# Shaping a minibinder against a COQ10 START domain protein

We begin with a helical minibinder of 75 residues that the modelling cannot place on its target with any certainty. That target is a coenzyme Q-binding protein COQ10 START domain-containing protein from Paenibacillaceae, or possibly one domain of it.

Here is the target: MRTYNEAAMQAAPEQVFRLASEVERWPRHLDHYRSVRFRSGEAADGVVEMKAYRPFGALRWPVWWVSEMRMEPDRGRIVYRHIEGVTSGMDVEWIVEPHEGGSRAIIVHEWKQPPVGRLAASGIIGPGFVHAIAERTLMGLKTAAENGKGGE

And here is our starting design: MTRKERALAKLEPEERRSVSAKLDVLVMIYADDARHDGLHGTDEGNRAHAERTVEANAEEIVRAFAARDEARARQ

Every structure and every verdict on binding here comes from computation rather than experiment. Each round makes one or more mutations in the best design so far, which we call the template.

## Round 1: D33S

Between the starting design and the D33S variant, the better predicted binder is the variant, by far. With aspartate at this position in helix 2, the binder has no settled placement. With serine it docks, and S33 rests against target P62 and hydrogen bonds to its backbone. A small, neutral hydroxyl probably suits this close approach better than a charged carboxylate. The variant becomes our template.

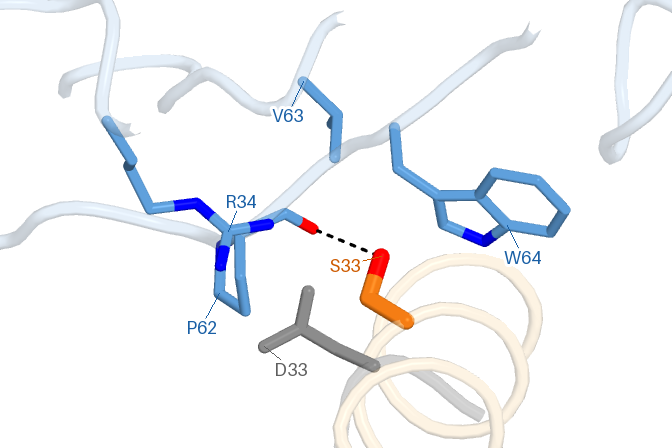
D33S, with the old side chain in gray, the new one in orange, and target R34, P62, V63 and W64 in blue. Only one of the repeated predictions is pictured each time, with dashes for its possible hydrogen bonds; only those that persist from model to model count as bonds in the text.

## Round 2: M28L/G45A

If we introduce M28L/G45A, predicted binding holds about steady. On helix 2, M28 only grazes target V86, while leucine sits more fully against it. Position 45, on helix 3, makes no consistent target contact as glycine or alanine. Elsewhere, binder R68 stops packing against target H131. We keep the template.

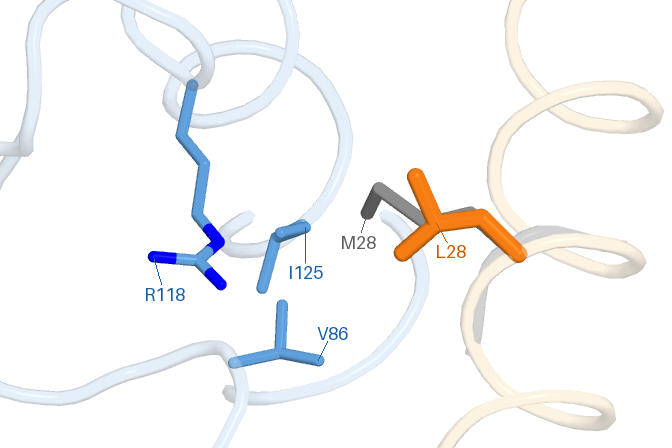
M28L, with target V86, R118 and I125.

## Round 3: D32F

D32F is predicted to be strongly unfavorable for binding. D32, on helix 2, hydrogen bonds to target W64 and leans on V86. Phenylalanine touches target W64, G85 and V86 but cannot make that bond, and the one between binder H36 and target E49 also disappears. Binder A21 and I29 gain nonpolar contacts, which apparently cannot replace the polar ones. D32 stays.

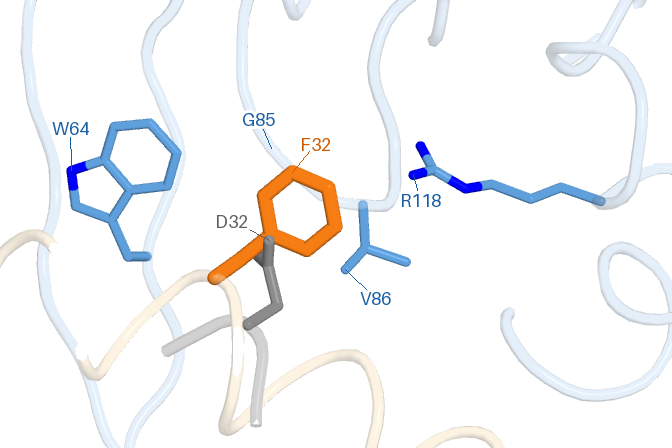
D32F, with target W64, G85, V86 and R118.

## Round 4: E60T

Of the template and the E60T variant, neither is the clearly better predicted binder. Glutamate and threonine both lie against target F56 from helix 3, so this contact seems not to need a charge or a long side chain. The template is unchanged.

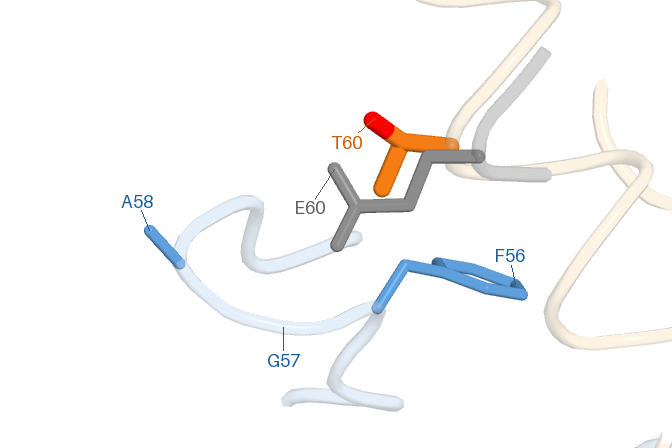
E60T, with target F56, G57 and A58.

## Round 5: D32F/R68Y

If we introduce D32F/R68Y, we see much looser binding in the model. Again the hydrogen bonds to target W64 and E49 are lost, although binder S33 gains one to the W64 backbone.

On helix 3, R68 hydrogen bonds to target H131 and the P127 backbone, but sits near another positive charge, target R54. Tyrosine removes that pairing and keeps the P127 bond, while giving up H131 and A132. Because D32F fares so poorly alone, we cannot read off the tyrosine's effect. Neither mutation is kept.

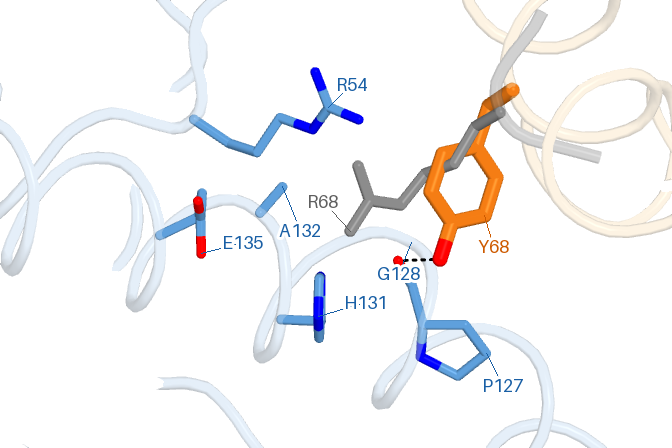
R68Y, with target R54, P127, H131 and A132.

## Round 6: V25F/N57L

V25F/N57L is unfavorable for predicted binding. V25, on helix 2, nestles against target I124 and I125. Phenylalanine keeps I125 but trades I124 for V86 and F129. On helix 3, leucine meets target L59 just as N57 does, while binder E60 and R68 lose their packing with target F56 and H131, respectively. The larger ring may nudge the binder out of position, but either mutation could be responsible. We set both aside.

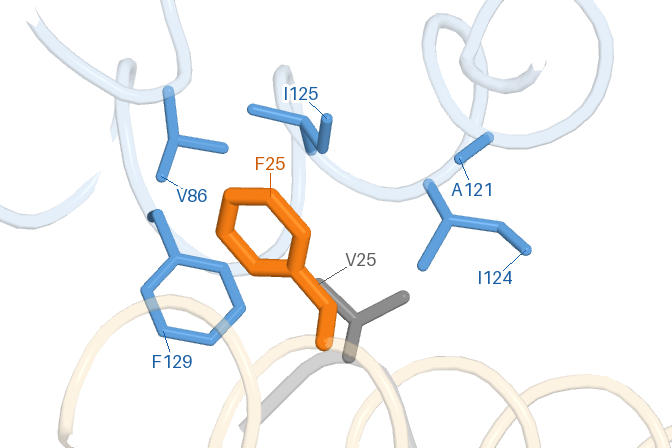
V25F, with target V86, I124, I125 and F129.

## Round 7: A64I

Compare the template with the A64I variant, and the prediction is roughly a tie. Both side chains reach target F56 from helix 3, though with isoleucine present, binder E60 loses touch with that ring. The extra bulk brings no evident benefit, so we stay with alanine.

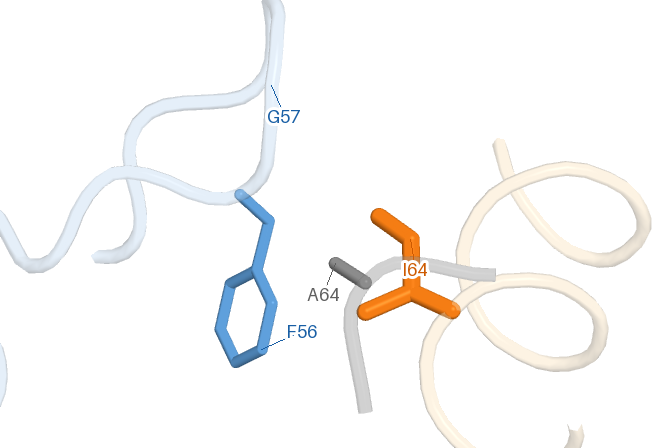
A64I, with target F56 and G57.

## Round 8: L26V/A64L

With L26V/A64L, what we see is looser computed binding. L26, on helix 2, fits among the target aromatics F56, W61 and F129. The shorter valine keeps the backbone hydrogen bond to W61 but no longer reaches F56. Binder L64 does touch that ring, as alanine does, yet binder E60 and I61 come away from it, and binder F65 leaves target F129. Thinner packing around the aromatics is a plausible cause, though we cannot assign it to one mutation. The template stands.

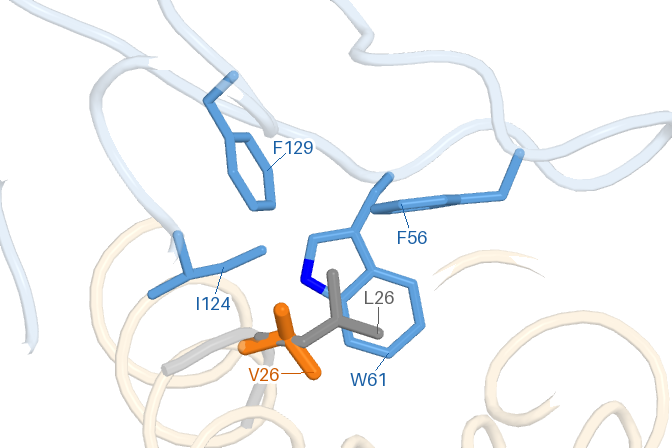
L26V, with target F56, W61, I124 and F129.

## Round 9: M28F

M28F is about neutral for predicted binding. Phenylalanine turns methionine's glancing contact with target V86 into fuller packing, as leucine does in round 2. Covering V86 from here appears to add little, and we keep M28.

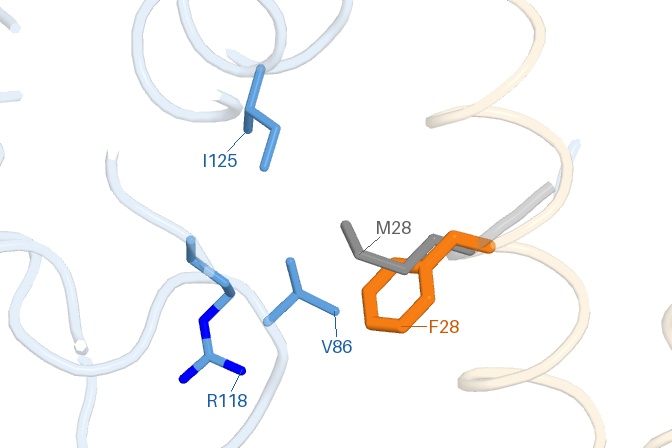
M28F, with target V86, R118 and I125.

## Round 10: Y30G

Of the template and the Y30G variant, the one expected to bind better is the variant. Y30, on helix 2, lies against target W61 and P62, whereas glycine hardly reaches them. The contacts alone do not explain the gain. Perhaps the tyrosine crowds the stretch of target that binder L26 and S33 hold. We carry Y30G forward alongside D33S.

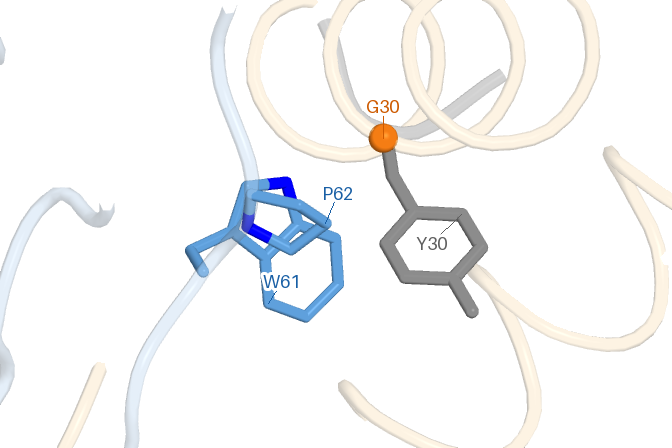
Y30G, with target W61 and P62.

## Round 11: A21F

If we introduce A21F, modelled binding stays much the same. A21, on helix 2, just brushes target I124, and phenylalanine reaches L119 and A120 instead. Meanwhile binder F65 shifts from target F129 to I124, binder I61 leaves target F56, and binder R68 loses its hydrogen bond to target H131. The gains and losses may cancel. We keep A21.

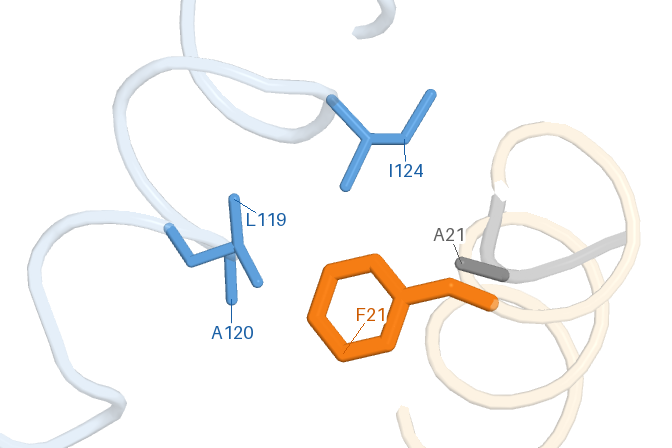
A21F, with target L119, A120 and I124.

## Round 12: S33I

S33I is highly unfavorable for predicted binding. Isoleucine has no hydroxyl to offer the backbone of target P62, and the binder can no longer be placed reliably. Charged aspartate and nonpolar isoleucine both leave it unsettled, which suggests that this site needs serine's small size, its hydrogen bond donor, or both. S33 stays.

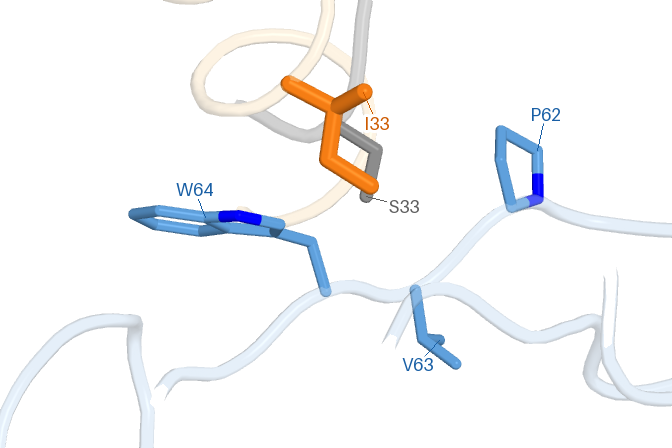
S33I, with target P62, V63 and W64.

## Round 13: K22R/A50T

Between the template and the K22R/A50T variant, the prediction favors the template by a wide margin. The local contacts do not tell us why: position 22 on helix 2 still meets target I124, and position 50 on helix 3 still meets target W61.

Farther away, binder D32, S33 and H36 lose their hydrogen bonds to target W64, P62 and E49, and S33 turns to target R34 and V63. One or both larger side chains may shift how helix 2 sits. We take neither.

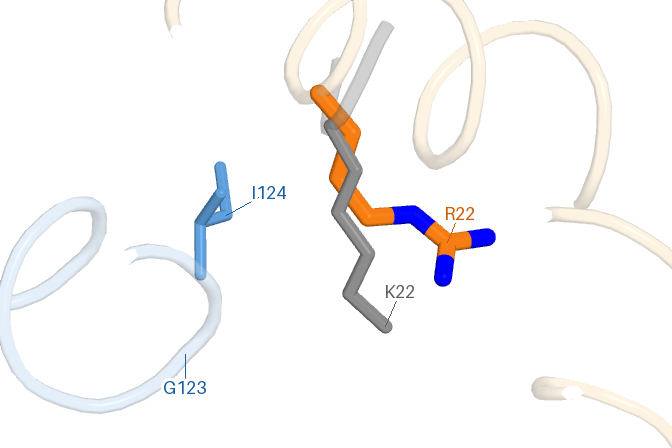
K22R, with target G123 and I124.

## Round 14: H36F

Introduce H36F, and we see far looser predicted binding. H36, on helix 2, rests on target W64 and hydrogen bonds to E49. Phenylalanine contacts target E49, K51 and W64, and the backbone of binder D32 gains a bond to W64. But the new ring has no donor for E49, and putting a nonpolar group beside charged residues is probably costly. We retain histidine.

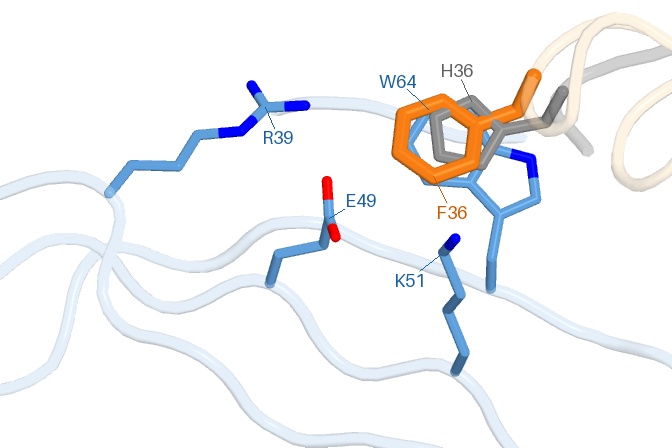
H36F, with target R39, E49, K51 and W64.

## Round 15: V54L/R68E

V54L/R68E is favorable for computed binding. Both positions are on helix 3. Glutamate gives up the arginine's contacts with target P127, H131 and A132, but replaces a like-charge pairing with a salt bridge to target R54.

Binder L54 sits on target W61, as valine does. Binder I61 now joins it there, and binder V25 reaches target F129, while binder A50 and E60 lose their contacts with target W61 and F56. The charge reversal is an attractive explanation, but the packing may matter too, and neither mutation is tested alone. Both enter the template.

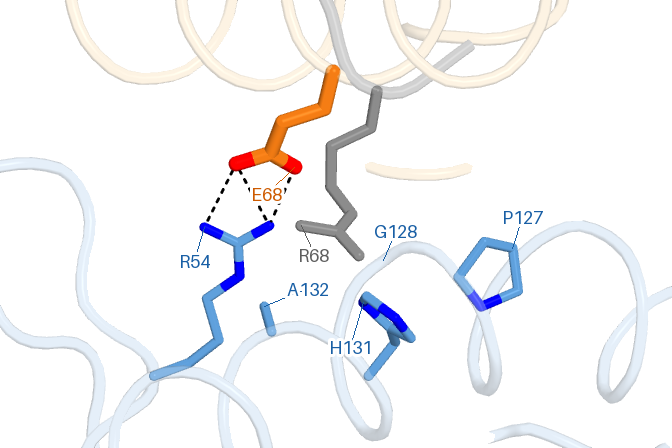
R68E, with target R54, P127, H131 and A132.

## Round 16: M28V

Of the template and the M28V variant, neither has a clear edge in predicted binding. Valine loses even methionine's faint contact with target V86, while binder I29 picks that residue up. Position 28 again looks tolerant, and the template stays as it is.

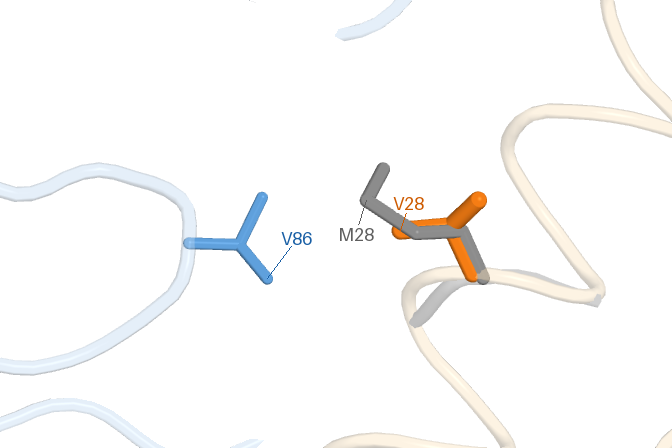
M28V, with target V86.

## Round 17: L26Y

If we introduce L26Y, we see looser binding in the prediction. Tyrosine keeps leucine's contacts with target F56, W61 and F129, including the backbone hydrogen bond. However, binder V25 leaves target F129, and binder D32 and S33 lose their bonds to target W64 and P62. S33 turns to target R34 and V63, as in round 13, and binder I29 gains target V86. The larger ring probably displaces helix 2. We keep leucine.

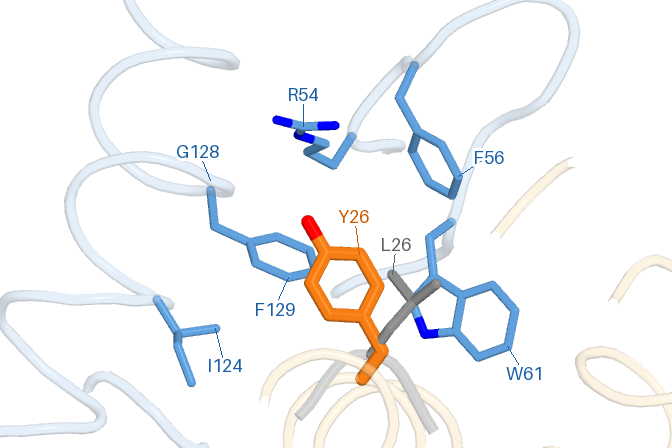
L26Y, with target F56, W61, I124 and F129.

## D33S/Y30G/V54L/R68E: what this target wants

The best design of the series carries D33S/Y30G/V54L/R68E. It has a confidently modelled interface and is predicted to bind far better than the start.

Here is its sequence: MTRKERALAKLEPEERRSVSAKLDVLVMIGADSARHDGLHGTDEGNRAHAERTLEANAEEIVRAFAAEDEARARQ

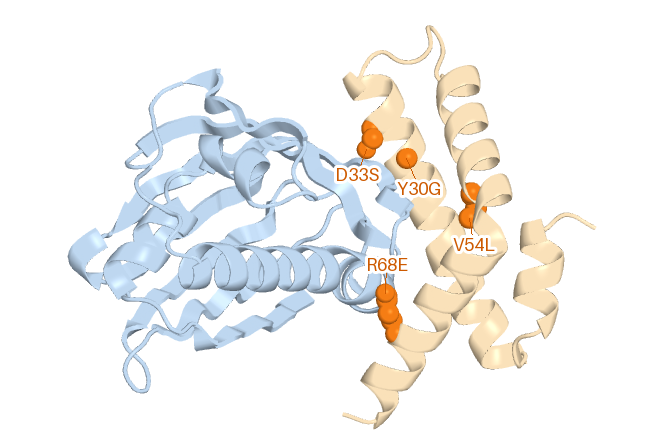
The whole final complex, with the target in pale blue, the binder in pale orange, and the side chains changed by D33S/Y30G/V54L/R68E as orange spheres.

The predictions favor a precise polar arrangement on binder helix 2: serine at 33 for the backbone of target P62, aspartate at 32 for target W64, and histidine at 36 for target E49. Nearby, they prefer glycine to tyrosine at 30. Binder D37 forms salt bridges with target R34 and K51, though no round tests it.

They also favor well-fitted nonpolar packing around target F56, W61 and F129. Binder L26 touches all of these, supported by V25, I29, L54, I61, A64 and F65. Leucine at 26 fares better than tyrosine, or than valine paired with A64L. At binder position 68, an acidic residue facing target R54 is favored, at least together with V54L.

What the predictions advise against most clearly is a bulky hydrophobic residue at binder position 32, 33 or 36, along with mutations elsewhere that disturb their hydrogen bonds. The mutations tried at 21, 28, 45 and 60, and A64I, make little difference. For this target, the modelling favors keeping the polar contacts in register over simply adding more packing.